Side-chain choices in a minibinder against a TetR-type protein

A tyrosine, the only aromatic residue in the site, stands among basic and aliphatic side chains on the target, an HTH tetR-type domain-containing protein. The designs below are ranked variants of a 63-residue helical minibinder against this surface. Nothing was measured in a laboratory: structures and outcomes alike are computed predictions.

Target sequence: MTDTKTKIAAGLERAFAARGFAEPSVEDLRDAAGVSLRTLYKYTPSRADMVVAALEHRHGRYLAHLFEDLPETQQAVLDALFERVGDWMAAEAAHGCLFHGAVAAEPGSEGLRELLTRHKAEVARRAAAATGLDGREIELLVILEGLTQTWSLHRDAAVTSAKRLGHGLRMNGAA

Starting binder sequence: SLISEEGFAAMSNAQKAEFLARNPRAVRAMSRRDRDKLLESLMRVLADTDEPGDEDVLRAFFA

Predicted structure:
């Protein structure tokens, strides 16, 4: 049985990722969600709630993408994480990080800024724990964000550079 | 000018549909943001009342 809330969030994520946050009409969002207008508003009572639902769904998908089936050593995990970010950018984020896009579209939204902050903090926390970089979450996040921001410009070279920076961080953190 | 939110909420679905049908220029002249806010308020009222005629209200809103 498919969870209706999950179906709605997935459709909304696809629509916002493809078209941005301002362009889709409410009818477009209903069609993307695959439910009636009444059902859409039952689960997501406002456009702001629709954006949040889409981003929360994307957060779960991104965490699973990065952190499922990790290699056995901490160095291999670090390299895999950067490779997986590159793969995500190629397949899912043609227009950049959707969370930063949402905040850029609604810069006065405290709720979206908090969601962005929690998203990046959780990614950094899990990445640090998986790579033996506890206490270096901010440095690791700087590398991850730099890779995300520059991937469209440099593709595989950005991934290679992130790996070099990550190796340096591990060597300093391990001392 | 449009009726207050409380006054609109107190209408039957038939009254809501007629009100929206009589004011289509006002709804269409609203910004996307304002129309979205009106729709959010409308859907909240329709969900809470479970009254017949919901489809007529929505049809008039999107007309």
């Amino acid at each position: 049985m498919t969870d209706t809330k999950t179906k709605i969030a997935a459709g909304l994520e696809r629509a916002f990722a493809a078209r941005g946050f301002a362009e889709p009409s409410v009818e477009d969002l209903r069609d993307a969600a695959g439910v009636s207008l009444r059902t859409l508003y039952k689960y997501t009572p406002s456009r702001a709630d629709m954006v949040v639902a889409a981003l929360e769904h994307r957060h779960g998908r991104y965490l699973a993408h990065l952190f499922e089936d990790l290699p056995e050593t901490q160095q291999a995990v670090l390299d895999a994480l950067f490779e997986r970010v590159g793969d995500w950018m190629a397949a899912e984020a043609a227009h950049g990080c959707l969370f930063h896009g949402a905040v850029a579209a609604e810069p006065g939204s405290e709720g979206l800024r908090e969601l962005l902050t929690r998203h990046k903090a959780e990614v950094a926390r899990r990445a640090a724990a998986a790579t033996g970089l506890d206490g270096r979450e901010i440095e690791l996040l700087v590398i991850l964000e730099g890779l995300t921001q520059t991937w469209s410009l440099h593709r595989d070279a950005a991934v290679t550079s992130a790996k070099r920076l990550g190796h340096g961080l591990r060597m300093n953190g391990a001392a | 000018s449009l009726i207050s939110e409380e006054g609109f909420a107190a209408m039957s679905n038939a009254q809501k549909a007629e009100f929206l049908a009589r004011n289509p220029r006002a709804v269409r002249a609203m910004s996307r943001r304002d129309r979205d806010k009106l729709l959010e308020s409308l859907m909240r009222v329709l969900a809470d009342t479970d009254e017949p005629g919901d489809e007529d209200v929505l049809r008039a809103f999107f007309a």

Each design is compared with its parent, the best design up to that point. All substitutions are in the binder, and target residues are always labelled as such.

1. Arg25, in helix 3, has no lasting contact with the target. What does the charge reversal R25D do?

Prediction: The design ranks about level with the parent, which stays. Asp25 also makes no lasting contact, which probably explains the tolerance. A backbone hydrogen bond appears between Leu46 and target Arg38, without evident benefit.

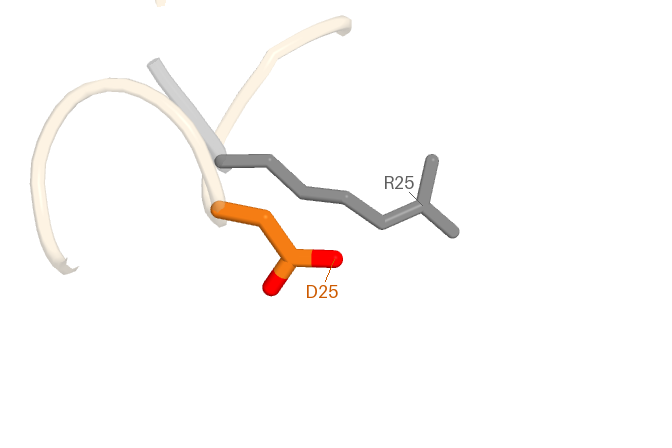
R25D, with the old side chain gray and the new one orange; target residues, blue in close-ups, are too distant to appear here. Each close-up shows one of several predicted models, with close polar atoms joined by dashes; the description keeps to bonds found in a majority of the models.

2. Ala47, in helix 4, does not consistently touch the target. How does A47I compare?

Prediction: Predicted affinity is higher, and this design becomes the parent. Ile47 packs against target Arg38, Tyr41 and Lys42 and forms a backbone hydrogen bond with that arginine, while Asp50 gains a salt bridge to it. The larger hydrophobic side chain likely covers a surface that alanine cannot reach.

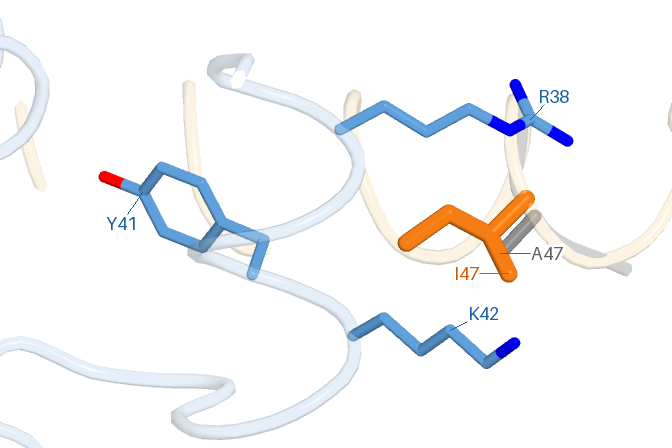
A47I with target Arg38, Tyr41 and Lys42.

3. Arg32, in helix 4, hydrogen-bonds to the backbone of target Ala22, Glu23 and Pro24, close to the like charge of target Arg47. Asp50, in a loop, pairs with target Arg38. What follows from R32M+D50L?

Prediction: The design ranks far lower and is dropped. It cannot be placed reliably on the target, so its contacts are unknown. Neither new side chain can supply the old polar interactions, and either loss could be responsible.

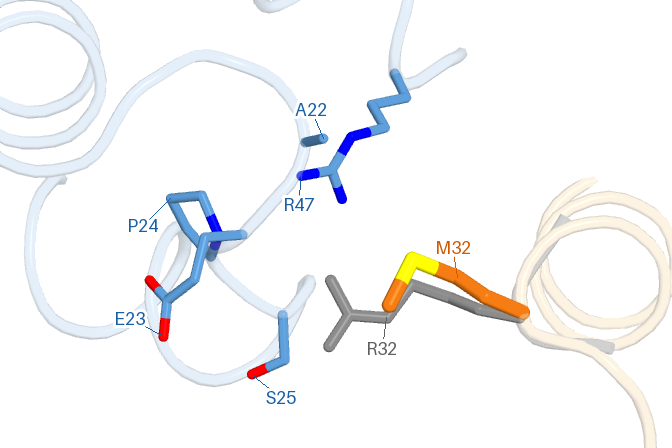
R32M with target Ala22, Glu23, Pro24, Ser25 and Arg47.

4. Met43, in helix 4, lies against target Arg38 and Tyr41. What is the effect of M43L?

Prediction: The substitution is expected to hurt badly, and Met43 stays. No dependable binding arrangement emerges. Leucine is also hydrophobic, so the difference may be shape: methionine's flexible, unbranched chain can settle where a branched one cannot.

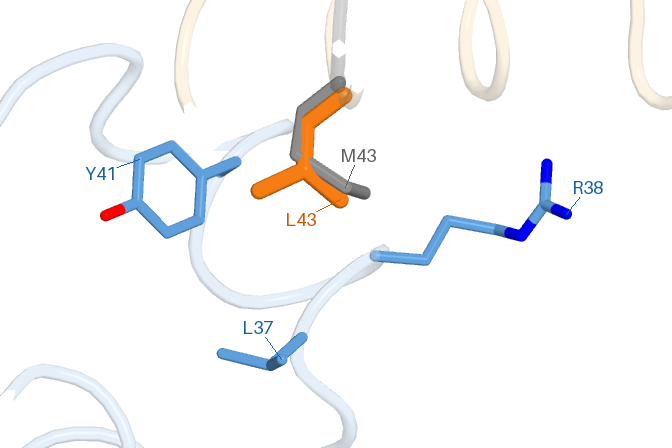
M43L with target Leu37, Arg38 and Tyr41.

5. Ile47 covers target Arg38, Tyr41 and Lys42. How does I47E fare beside these residues?

Prediction: The design is predicted to bind more weakly and is set aside. Glu47 only grazes target Arg38 and Lys42, and Asp50 loses its salt bridge. Despite the positive charges nearby, this spot seems to favor nonpolar packing against the tyrosine ring and the hydrocarbon stems of arginine and lysine.

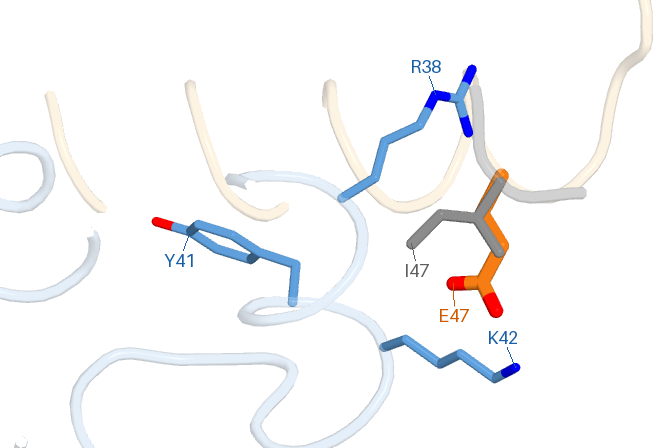
I47E with target Arg38, Tyr41 and Lys42.

6. Glu40, in helix 4, rests on target Ser46 and hydrogen-bonds to the backbone of target Arg47, while Met43 meets target Arg38 and Tyr41. What does E40N+M43F do?

Prediction: The predicted effect is strongly negative, so the parent stands. The modelled complex is too uncertain to assign contacts. Asparagine may be too short for the hydrogen bond, or phenylalanine too bulky for methionine's place, but the two effects cannot be separated.

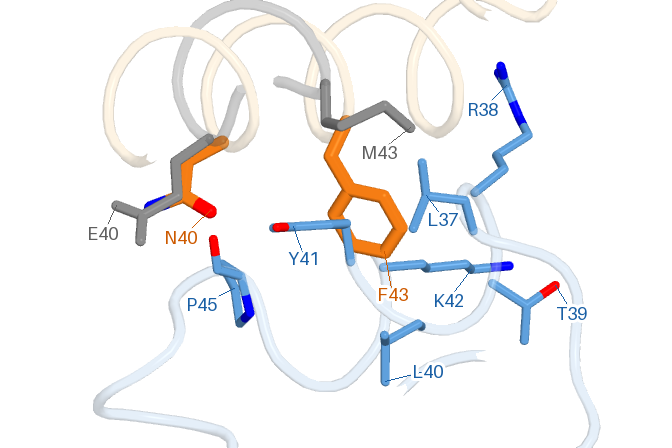
E40N+M43F overlaid on the parent's pose, with target residues including Leu37, Arg38, Tyr41 and Pro45.

7. Glu40 contacts target Ser46 and Arg47, and Asp54, in helix 5, forms a salt bridge with target Arg38. Where does E40V+D54L rank?

Prediction: It ranks far lower, with no trustworthy placement on the target, and is not kept. Removing two carboxylates that face a basic site plausibly costs both hydrogen bonding and charge attraction, though each substitution's share is unknown.

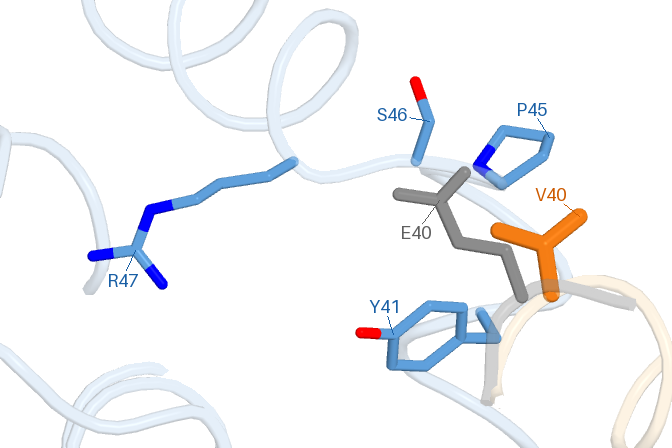
E40V with target Tyr41, Pro45, Ser46 and Arg47.

8. Asp36, in helix 4, forms a salt bridge with target Arg47, as Asp54 does with target Arg38. What happens with D36E+D54E?

Prediction: The design is predicted to bind more tightly, and both substitutions carry forward. The salt bridges persist, while Glu36 adds packing against target Val26 and Arg47, and Glu54 against target Arg38. Leu39 shifts from target Val26 to target Leu37, and Glu40 picks up target Tyr41. The extra methylene groups probably improve reach while preserving charge, but neither substitution can be credited alone.

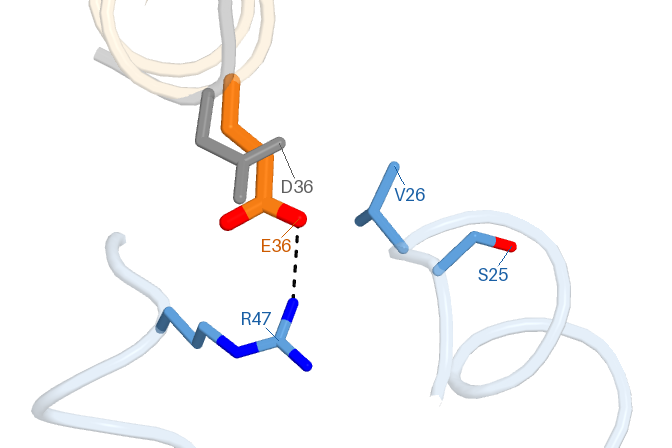
D36E with target Ser25, Val26 and Arg47.

9. Arg32 hydrogen-bonds to the target loop from Ala22 to Pro24, and Ile47 sits on target Arg38, Tyr41 and Lys42. How does R32S+I47L compare?

Prediction: Predicted affinity is much lower, and the parent is retained. Leu47 keeps isoleucine's partners, but Ser32 has no stable contact, and Leu39, Met43 and Leu58 all lose their packing against target Leu37. Loss of the arginine's hydrogen bonds is a likely cause, although leucine's different shape may contribute.

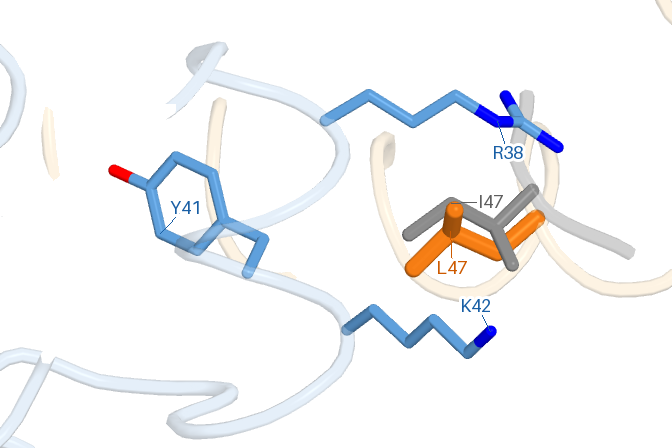
I47L with target Arg38, Tyr41 and Lys42.

10. Phe62, in helix 5, packs against target Glu27 and Leu37. What does F62N do?

Prediction: The design ranks far lower, so Phe62 remains. Asn62 just brushes target Glu27 and no longer meets target Leu37. A small polar amide apparently cannot replace the ring's broad nonpolar face.

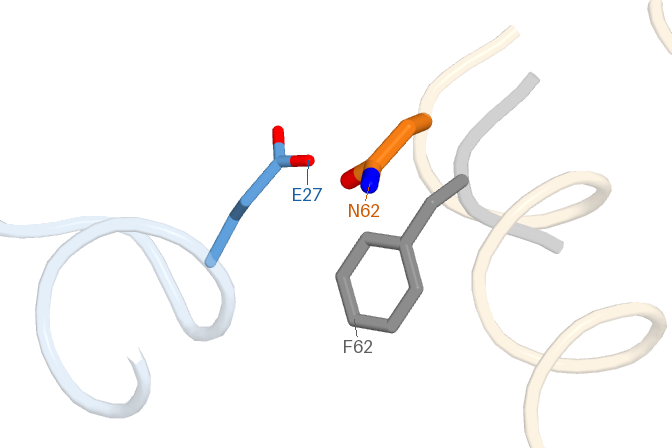
F62N with target Glu27, the parent overlaid on the variant's pose.

11. Leu39, in helix 4, touches target Leu37 and Tyr41. What comes of exchanging it for its isomer in L39I?

Prediction: The substitution is expected to hurt and is not adopted. Ile39 keeps target Tyr41 but loses target Leu37. Branching next to the backbone may fit this helical position less well, so the lost contact need not be the cause.

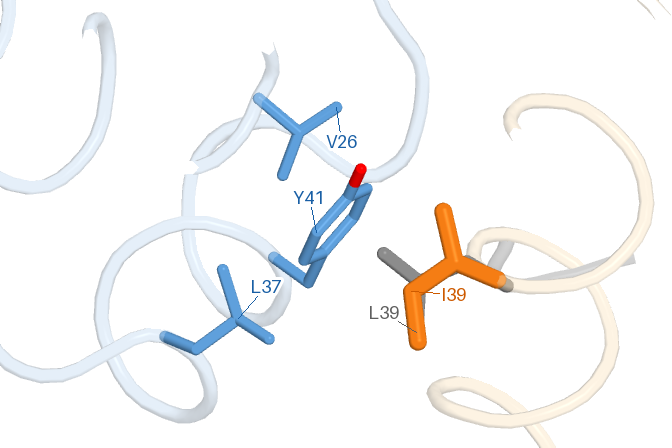
L39I with target Val26, Leu37 and Tyr41.

12. The ring of Phe62 lies against target Glu27 and Leu37. How does F62D fare?

Prediction: This design is predicted to bind far more weakly and is discarded. Asp62 brings a negative charge close to target Glu27. Repulsion may play a part, but neutral asparagine also does poorly, which points to lost ring packing as the shared cause.

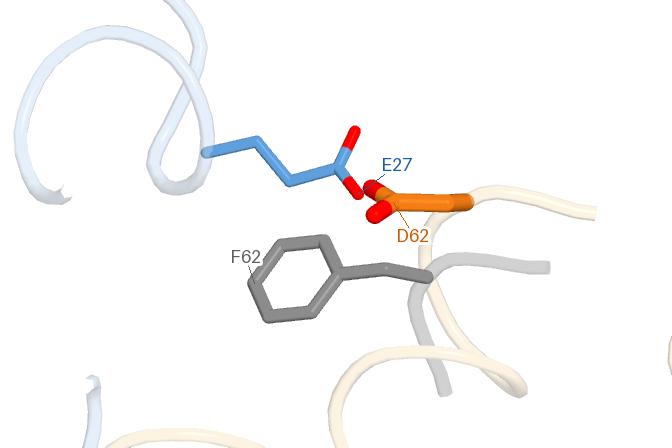
F62D with target Glu27, the parent overlaid on the variant's pose.

13. From its loop, Asp50 forms a salt bridge with target Arg38. What is the effect of D50W?

Prediction: The predicted effect is large and negative, and Asp50 stays. Trp50 packs against target Arg38, and Ile47 regains a backbone hydrogen bond to that residue, but the salt bridge is gone. Bulk seems a poor replacement for charge pairing here.

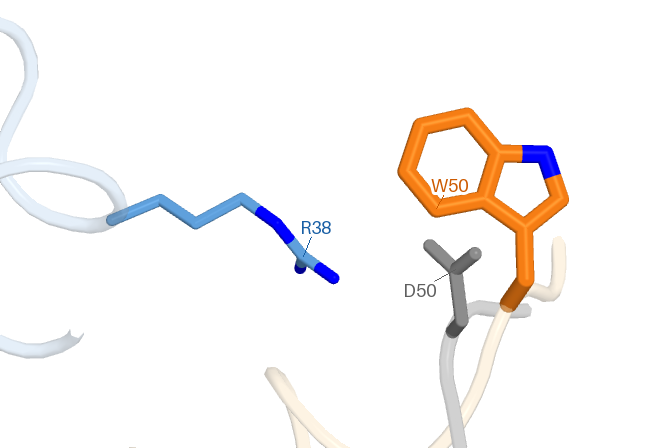
D50W with target Arg38.

14. Phe8, in helix 1, makes no sustained contact with the target. Where does F8L rank?

Prediction: It ranks higher and becomes the parent. Leu8 is likewise off the interface, and Leu39 loses its contact with target Leu37. The contacts do not explain the gain.

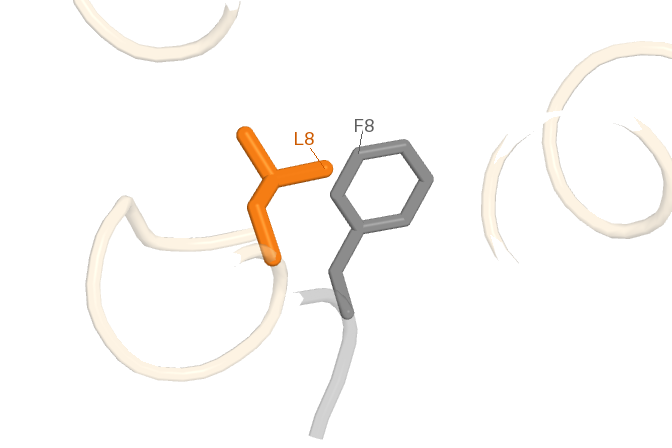
F8L, with no target residue near enough to draw.

15. Glu36 rests on target Val26 and pairs with target Arg47. What happens with E36W?

Prediction: Predicted affinity is about unchanged, and the parent keeps Glu36. Trp36 spreads over target Ser25, Val26, Leu29, Arg47 and Met50, while Leu39 and Phe62 gain contact with target Val26. Arg32 is no longer near target Arg47, but the salt bridge disappears, as does the hydrogen bond from Glu40 to the target backbone. Wider packing may roughly offset the polar losses.

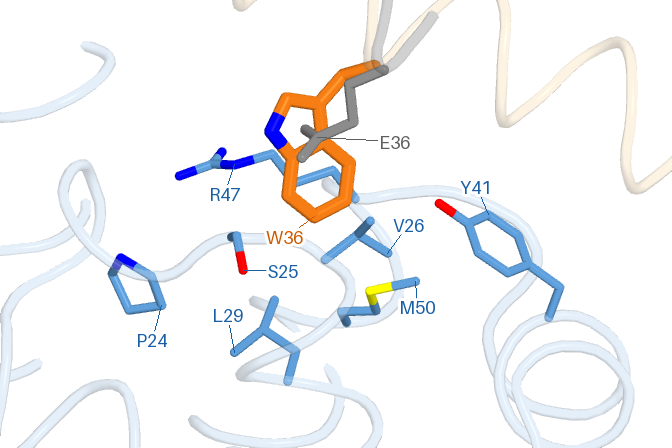
E36W with target Pro24, Ser25, Val26, Leu29, Tyr41, Arg47 and Met50.

16. Leu46, in helix 4, makes only glancing contact with target Arg38. What does L46I do?

Prediction: The predicted effect is about neutral, and Leu46 is kept. Ile46 touches the arginine just as lightly, while Leu39 regains target Leu37. Position 46 is probably too peripheral for the choice of isomer to matter.

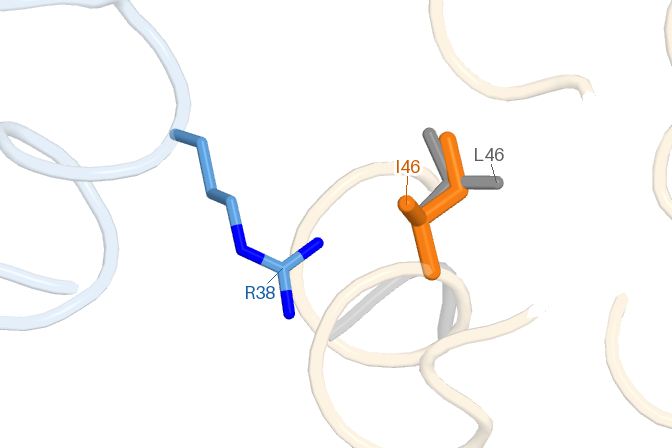
L46I with target Arg38.

17. Ala21, in helix 2, has no regular partner on the target. How does A21S compare?

Prediction: The two designs rank about equally, so the parent stands. Ser21 finds no partner on the target either, and a small change away from the interface presumably disturbs little.

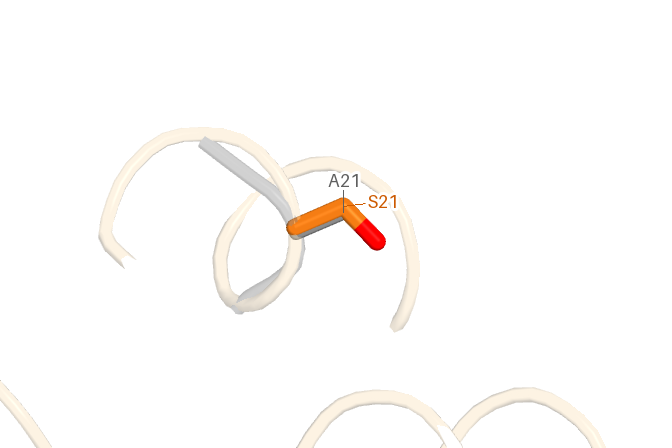
A21S, with no target residue near enough to draw.

The best design overall is design 14, which carries F8L+D36E+A47I+D54E. It ranks far higher than the start, and its interface is predicted with confidence.

Final binder sequence: SLISEEGLAAMSNAQKAEFLARNPRAVRAMSRRDREKLLESLMRVLIDTDEPGEEDVLRAFFA

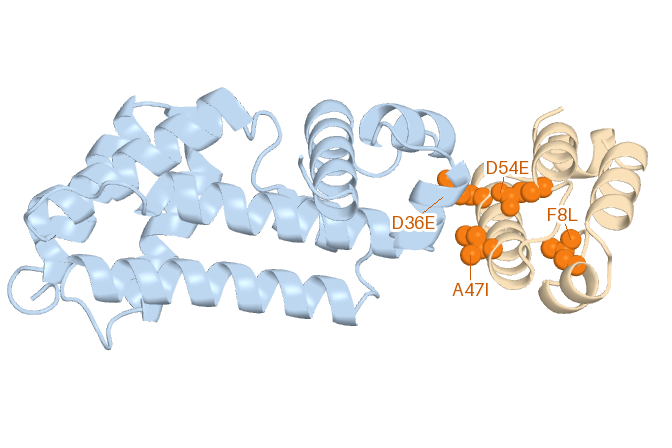
The final complex, with the target pale blue, the binder pale orange and side chains that differ from the start shown as orange spheres.

Against this target, the predictions favor a hydrophobic center on helices 4 and 5, bordered by charged side chains. Leu39, Met43 and Ile47 gather around target Tyr41, while Met43, Leu58 and Phe62 cover target Leu37. Shape appears to matter: leucine is preferred to isoleucine at 39, methionine to leucine at 43, and isoleucine to alanine or glutamate at 47. Position 62 favors its large nonpolar ring over small polar or acidic groups.

Around that center, the predictions favor acids facing the target's arginines: Asp50 and Glu54 for target Arg38, and Glu36 for target Arg47. Glutamates at 36 and 54 together outrank aspartates, and tryptophan is tolerated at 36 but not at 50. Arg32 and Glu40 hydrogen-bond to the target backbone and seem worth keeping, although each is replaced only alongside another substitution. Away from the interface, Leu8 is favored for reasons that remain unclear. The changes to avoid, on these predictions, are polar replacements in the hydrophobic center, altered branching at 39 or 43, and giving up the charge pair at 50.